The target is phosphoribosyl-ATP pyrophosphatase from Alkalilimnicola ehrlichii, an enzyme of histidine biosynthesis. The site is a loop and its neighbouring helices, and the binder is a nanobody, numbered sequentially along its chain. Every structure here is computed rather than measured, as is every gain, loss or lack of change.

Target sequence: MSEQRDILKALAEVLEERRQADPATSYVAKLHHKGLDAILKKVGEEATEAVVAAKGGDRSQVIYETADLWFHSLIMLSACDAGPDDVLAELERRFGLSGIDEKAARNGQ

Starting nanobody: QVQLVESGGGLVQAGDSLRLSCAASGRTSGLAWEGWFRQAPGKERERVASIFFDDGETDYADSVKGRFTISRDNAKRTLYLQMNTLKPEDTAVYYCAAEGGISNFYWGQGTQVTVSS

This is the structural model for those sequences.
Amino acid sequence: MSEQRDILKALAEVLEERRQADPATSYVAKLHHKGLDAILKKVGEEATEAVVAAKGGDRSQVIYETADLWFHSLIMLSACDAGPDDVLAELERRFGLSGIDEKAARNGQ
Amino acid sequence: QVQLVESGGGLVQAGDSLRLSCAASGRTSGLAWEGWFRQAPGKERERVASIFFDDGETDYADSVKGRFTISRDNAKRTLYLQMNTLKPEDTAVYYCAAEGGISNFYWGQGTQVTVSS
């Protein structure tokens, strides 16, 4: 089995390239051109759609709406000069701190 | 997958009006925008007009502002381009286009518009 491709990294690279496209014919460029508030509105809307889908119990719809939420979250991260690797590093930090690193910190390093 | 089919092209006289239609079929619920492009012989394809689904915002090339109007009938899944006060330089193949999903672009086959002087 080959290593699974890092789709989040690949998507973030595409989204970064699309920031420079024509806002009249690129959704990503349009959102960046309109500014952070427009991007944040989309993140909030997609979060609501994901909640509604989960309440409705349709597995396919939950996956679909969650993918839209992640997509717009990546656009938000890009607008804040961040990417999915920054979020994954933070999650990894939290995961690693739950046992071993917490013990080391209590012992005074 | 989205399929786009243009219609309404033809031969008209300068000063006439013409309305182009673009019927969309397939999974159109994920489209972000639809629009019209055109390509005259020997020239690069250029954007004519676009409309975004989320807020209805429209944009026009300077060469057509005030003469062309883009609109959409959501119930019929049909995009329109009303072309008024046509000029010979509007002669081109007109293409319907859309963006959906993660950078998927869709194109129609085109419809010829010829404006004689």

Initially, the binder's CDR1, CDR2 and framework meet the target's loop, Asp22 to Ser26, while CDR3 reaches the helices. Each trial is compared with the reference, the best design so far.

## Trial 1: Asp54

The replacement D54E lengthens a CDR2 side chain that forms a salt bridge with the target's Lys30. It is predicted to be beneficial and becomes the reference. Glu54 actually gives up the bridge and lies near the like-charged target Glu45, so its own contacts do not explain the gain. New CDR3 contacts with the target's Arg18 may contribute.

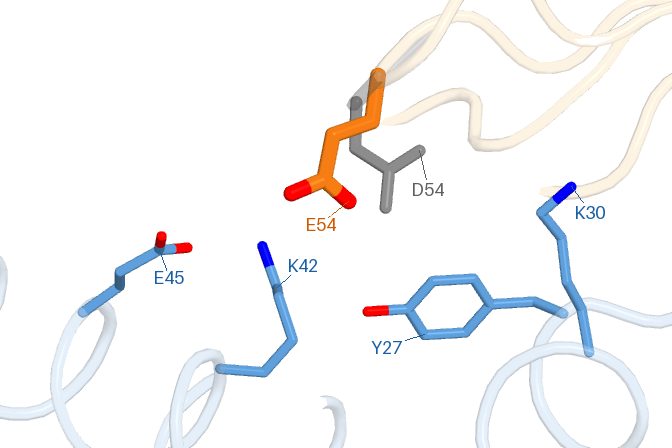
D54E near target Lys30, Lys42 and Glu45, with the old side chain gray, the new one orange and target residues blue. The close-ups each come from a single predicted structure, whose polar contacts are dashed; only those that persist from model to model count as bonds in the text.

## Trial 2: Phe52, Ser103 and Phe105

F52W, S103V and F105L come together. In CDR2, Phe52 lies against the target's Pro23, Ala24, Tyr27 and Lys30; in CDR3, Ser103 and Phe105 contact its Arg18. The set is predicted to be neutral and is not kept. Trp52 hydrogen-bonds to the Ala24 backbone and Val103 reaches target Val14, but Leu105 makes no lasting contact and binder Asp55 loses two salt bridges. These changes may cancel.

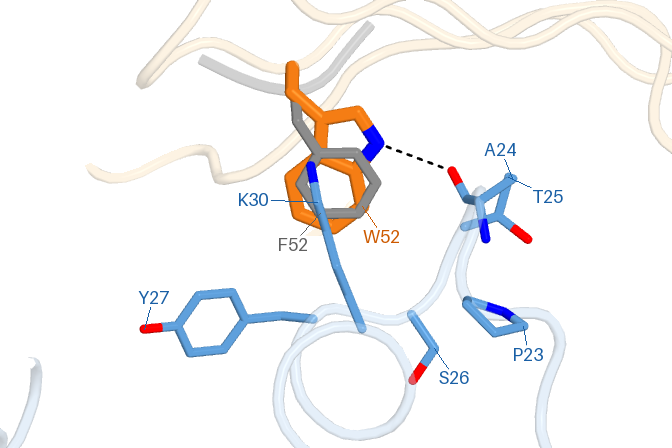
F52W beside target Pro23, Ala24, Tyr27 and Lys30.

## Trial 3: Trp33

W33Q replaces a CDR1 tryptophan that rests on the target's Thr25 and hydrogen-bonds to its backbone. The modelled interface deteriorates sharply, and no reliable binding mode emerges. Glutamine can donate a hydrogen bond, but probably cannot supply the indole's broad, rigid surface.

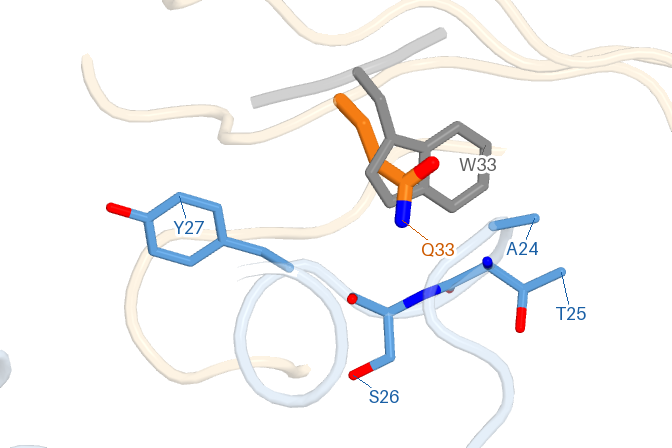
W33Q beside the target segment from Ala24 to Tyr27.

## Trial 4: Ala32, Gly101 and Ser103

This trial combines A32S in CDR1 with G101E and S103I in CDR3. Ala32 touches the target's Tyr27, Gly101 only grazes its Phe71, and Ser103 makes a backbone hydrogen bond with its Arg18. The result is a predicted gain, and all three enter the reference.

Ser32 stays on Tyr27, Glu101 packs against and hydrogen-bonds to target Tyr64, and Ile103 adds Val14 and Phe71 while keeping the backbone bond. The binder's Ile102 also gains target Tyr27 and His72, and its Glu99 pairs with Arg18. A better-seated CDR3 seems likely, though no single replacement can take the credit.

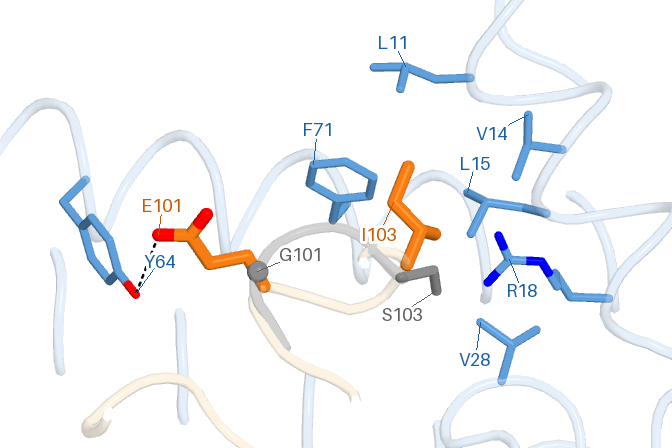
S103I and G101E with target Val14, Arg18, Tyr64 and Phe71.

## Trial 5: Phe105

F105K puts lysine in place of the ring lying against the target's Arg18. It is predicted to be harmless but no improvement, so the reference stands. Lys105 hydrogen-bonds to the backbone of target Thr25 instead, suggesting that the ring's contact is replaceable.

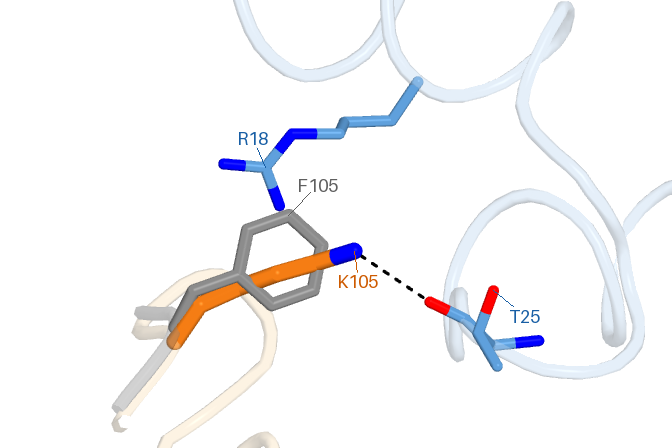
F105K with target Arg18 and Thr25.

## Trial 6: Trp33, Phe52 and Ile103

W33H, F52E and I103K alter the residues covering, respectively, the target's Thr25, its Ala24, Tyr27 and Lys30, and its Val14 and Phe71. Together they are predicted to be strongly deleterious, leaving no dependable pose. Three hydrophobic side chains turn polar or charged at once, which plausibly undoes the packing, but their effects cannot be separated.

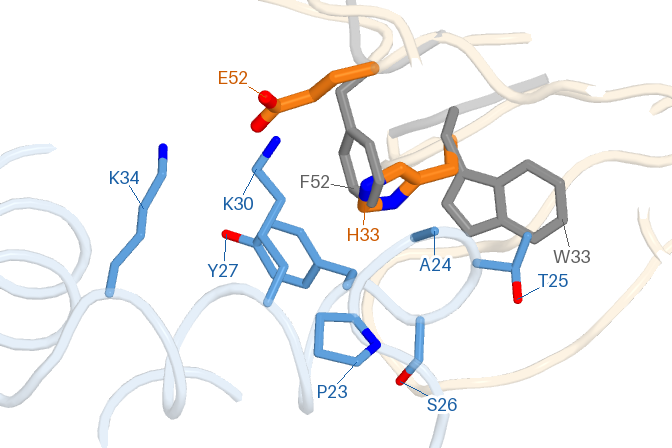
F52E and W33H, overlaid on the earlier design's pose, near target Ala24, Thr25, Tyr27 and Lys30.

## Trial 7: Ser50

Ser50 in CDR2 hydrogen-bonds to the backbone of the target's Ala24, and S50R makes it long and positively charged. This is expected to reduce affinity greatly, and the nanobody cannot be placed with confidence. So close to the target's main chain, there is probably no room for arginine.

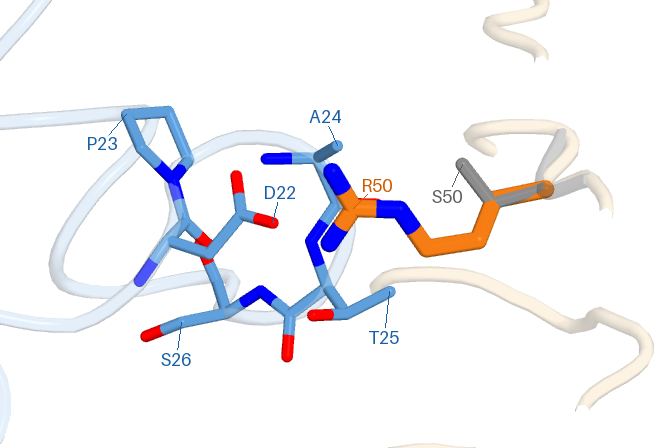
S50R, overlaid on the earlier design's pose, beside the target loop from Asp22 to Ser26.

## Trial 8: Ser32, Ile102 and Ile103

S32V, I102F and I103F each add bulk. Ser32 touches the target's Tyr27, Ile102 its Tyr27, Phe71 and His72, and Ile103 its Val14 and Phe71. A large predicted loss follows, with no trustworthy model of the complex. Two adjacent rings may crowd the helices, although the valine could also be responsible.

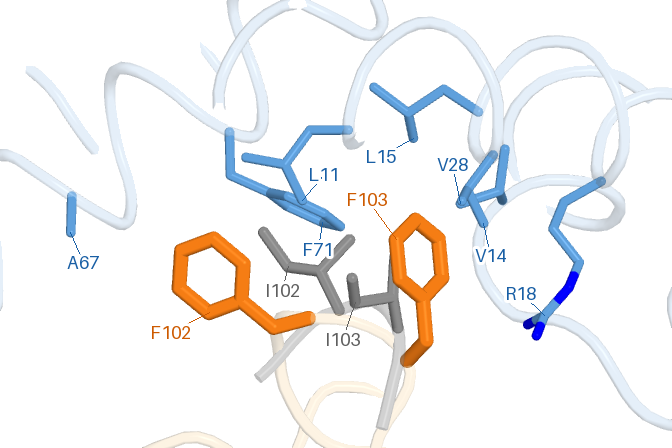
I103F and I102F among target Leu11, Val14, Leu15 and Phe71.

## Trial 9: Trp33

W33V tries a small hydrophobic residue where the indole covers the target's Thr25. It is predicted to be very harmful. Val33 still touches Thr25, but binder Glu101 leaves target Tyr64 and Ile102 leaves Tyr27, and new CDR2 salt bridges do not compensate. The tryptophan's shape may help set the position of the whole nanobody.

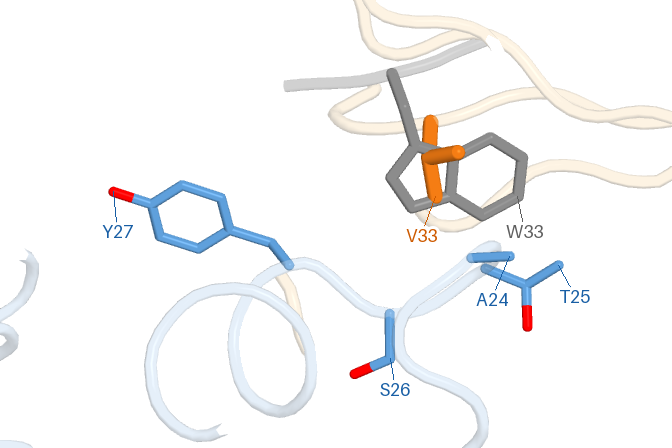
W33V next to target Thr25 and Tyr27.

## Trial 10: Ile103

I103R introduces a charge where isoleucine contacts the target's Val14, Phe71 and Arg18. The modelled interface deteriorates badly. Arg103 retains only Val14, and the binder's Ile102 slips off target Tyr27 and His72. A cation likely suits neither the hydrophobic patch nor the neighbouring Arg18.

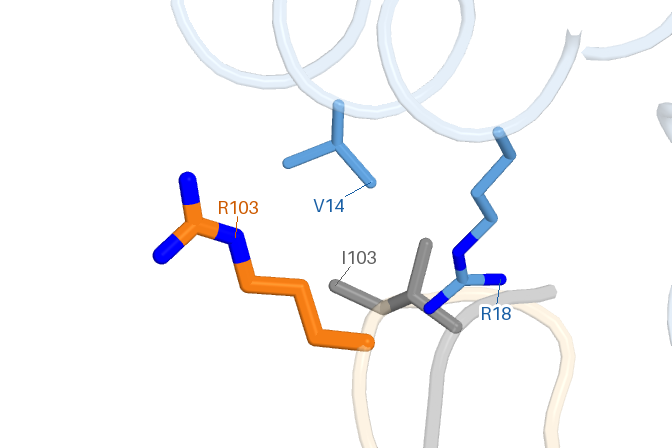
I103R near target Val14 and Arg18, with the old binder overlaid on the new pose.

## Trial 11: Glu101

E101R reverses the charge of the residue hydrogen-bonded to the target's Tyr64. The predicted loss is large. Arg101 keeps that bond and even adds a salt bridge to target Asp68, but binder Ile102 loses Tyr27 and His72, and Ile103 loses Phe71. The ion pair seems to come at the expense of more valuable packing.

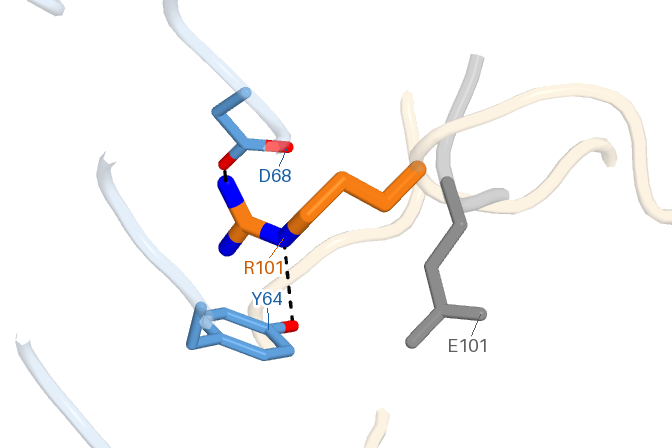
E101R with target Tyr64 and Asp68.

## Trial 12: Glu101

With E101V, the same glutamate on target Tyr64 becomes short and nonpolar. This is expected to reduce affinity markedly. Val101 settles on the target's Tyr27 and Phe71, while binder Ile102 again loses Tyr27 and His72. Both valine and arginine here appear to displace their neighbour.

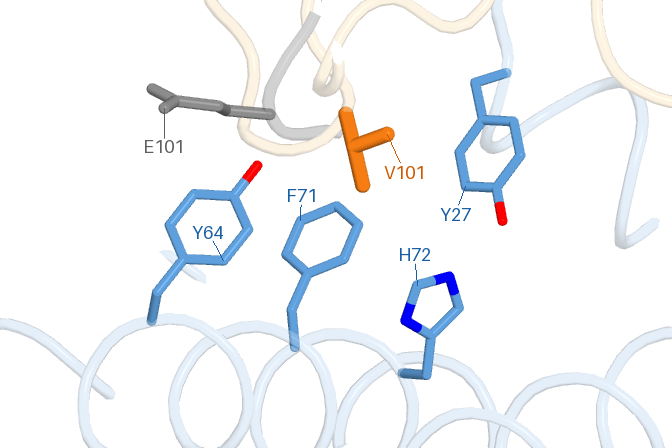
E101V among target Tyr27, Tyr64, Phe71 and His72.

## Trial 13: Gly30

G30M adds a side chain to a CDR1 position that only brushes the target's Tyr64. The effect is predicted to be neutral, and glycine stays. Met30 does lie against Tyr64, but this probably peripheral contact brings no evident benefit.

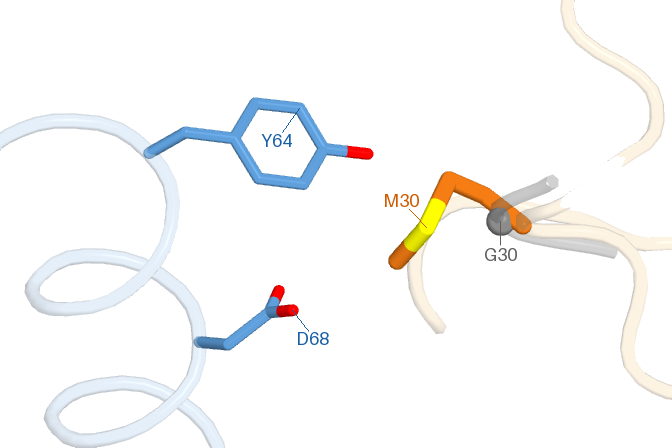
G30M near target Tyr64 and Asp68.

## Trial 14: Phe52

F52S removes the ring that spans the target's Ala24, Tyr27 and Lys30. It is predicted to be deleterious. Ser52 makes just a hydrogen bond to Lys30. Since tryptophan was accommodated in trial 2, albeit alongside other replacements, broad packing is probably what this position contributes.

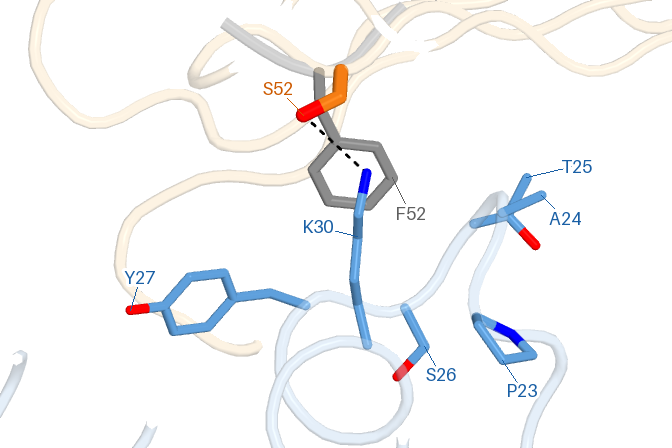
F52S facing target Ala24, Tyr27 and Lys30.

## Trial 15: Ile102

I102Y places a phenol where isoleucine meets the target's Tyr27, Phe71 and His72. The modelled interface improves, and this becomes the reference. Tyr102 keeps all three partners, and also packs against and hydrogen-bonds to target Asp68. A ring with a polar tip plausibly suits an aromatic pocket edged by a carboxylate. Binder Glu101 loses Tyr64, so that contact appears dispensable.

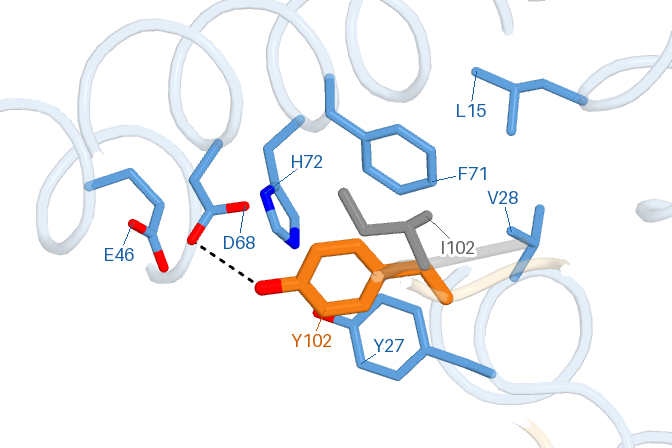
I102Y among target Tyr27, Asp68, Phe71 and His72.

## Trial 16: Trp33

W33Y substitutes another aromatic for the tryptophan that covers target Thr25 and hydrogen-bonds to its backbone. The replacement is predicted to be strongly harmful. Tyr33 touches Thr25 without the bond, binder Phe52 shifts off target Tyr27, and Tyr102 loses its hydrogen bond to Asp68. Taken with glutamine and valine, this suggests a need for the indole's particular size and geometry.

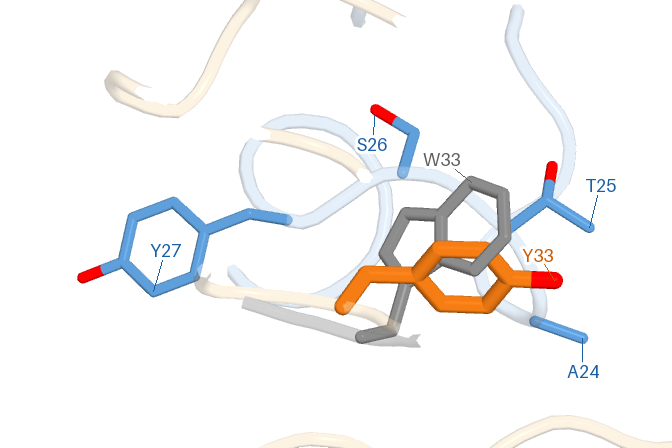
W33Y against the target segment from Ala24 to Tyr27.

## Trial 17: Ser29

S29D adds a charge at a CDR1 position with no persistent target contact. It is predicted to be neutral and is not carried forward. Asp29 also stays clear of the target, which likely accounts for the indifference.

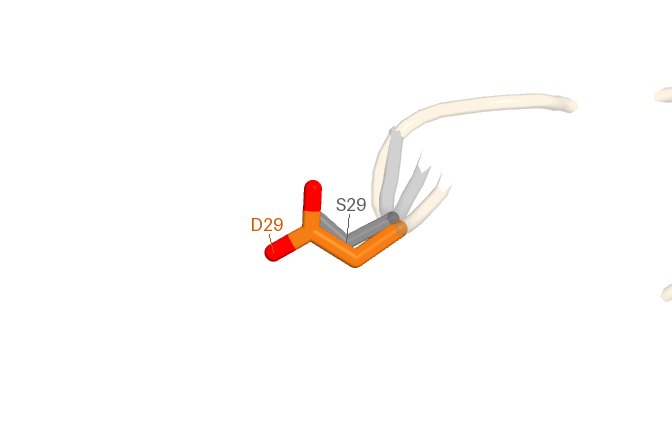
S29D, with no target residue near enough to be drawn.

## What the target wants

The best design comes from trial 15 and carries A32S, D54E, G101E, I102Y and S103I. Its interface is modelled confidently and is predicted to be far better than the starting one.

Final nanobody: QVQLVESGGGLVQAGDSLRLSCAASGRTSGLSWEGWFRQAPGKERERVASIFFEDGETDYADSVKGRFTISRDNAKRTLYLQMNTLKPEDTAVYYCAAEGEYINFYWGQGTQVTVSS

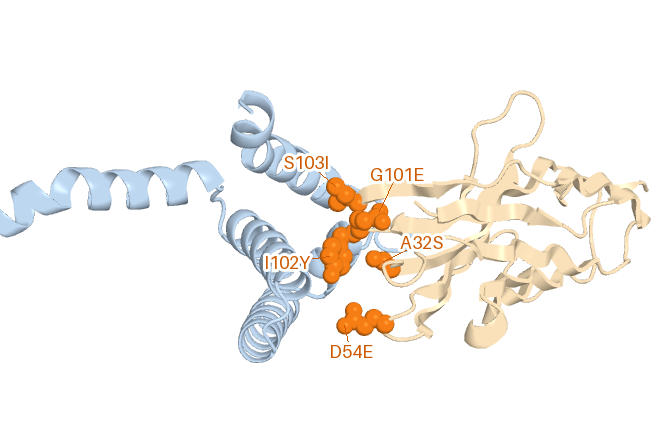
The final complex, with the target pale blue, the binder pale orange and side chains that differ from the start as orange spheres.

At the target's loop, the predictions favor tryptophan at binder position 33 against Thr25, a small hydrogen-bonding residue at 50 beside Ala24, and an aromatic at 52 across Ala24, Tyr27 and Lys30. Salt bridges surround this core, though they were not tested individually: binder Arg47 with target Asp22, Asp55 with Lys30 and Lys34, Glu57 with Lys30, and Glu99 with Arg18.

At the helices, they favor tyrosine at binder position 102, among the target's aromatics and bonded to Asp68, and an aliphatic residue such as isoleucine at 103 against Phe71. Glutamate at 101 fares better than arginine or valine, apparently by leaving its neighbours in place. Binder positions 29, 30 and 105 tolerate the replacements tried.

The predictions argue against replacing Trp33, shrinking Phe52 to serine, or putting arginine at 50, 101 or 103. An extra salt bridge is unlikely to repay disturbed packing around the target's Tyr27 and Phe71.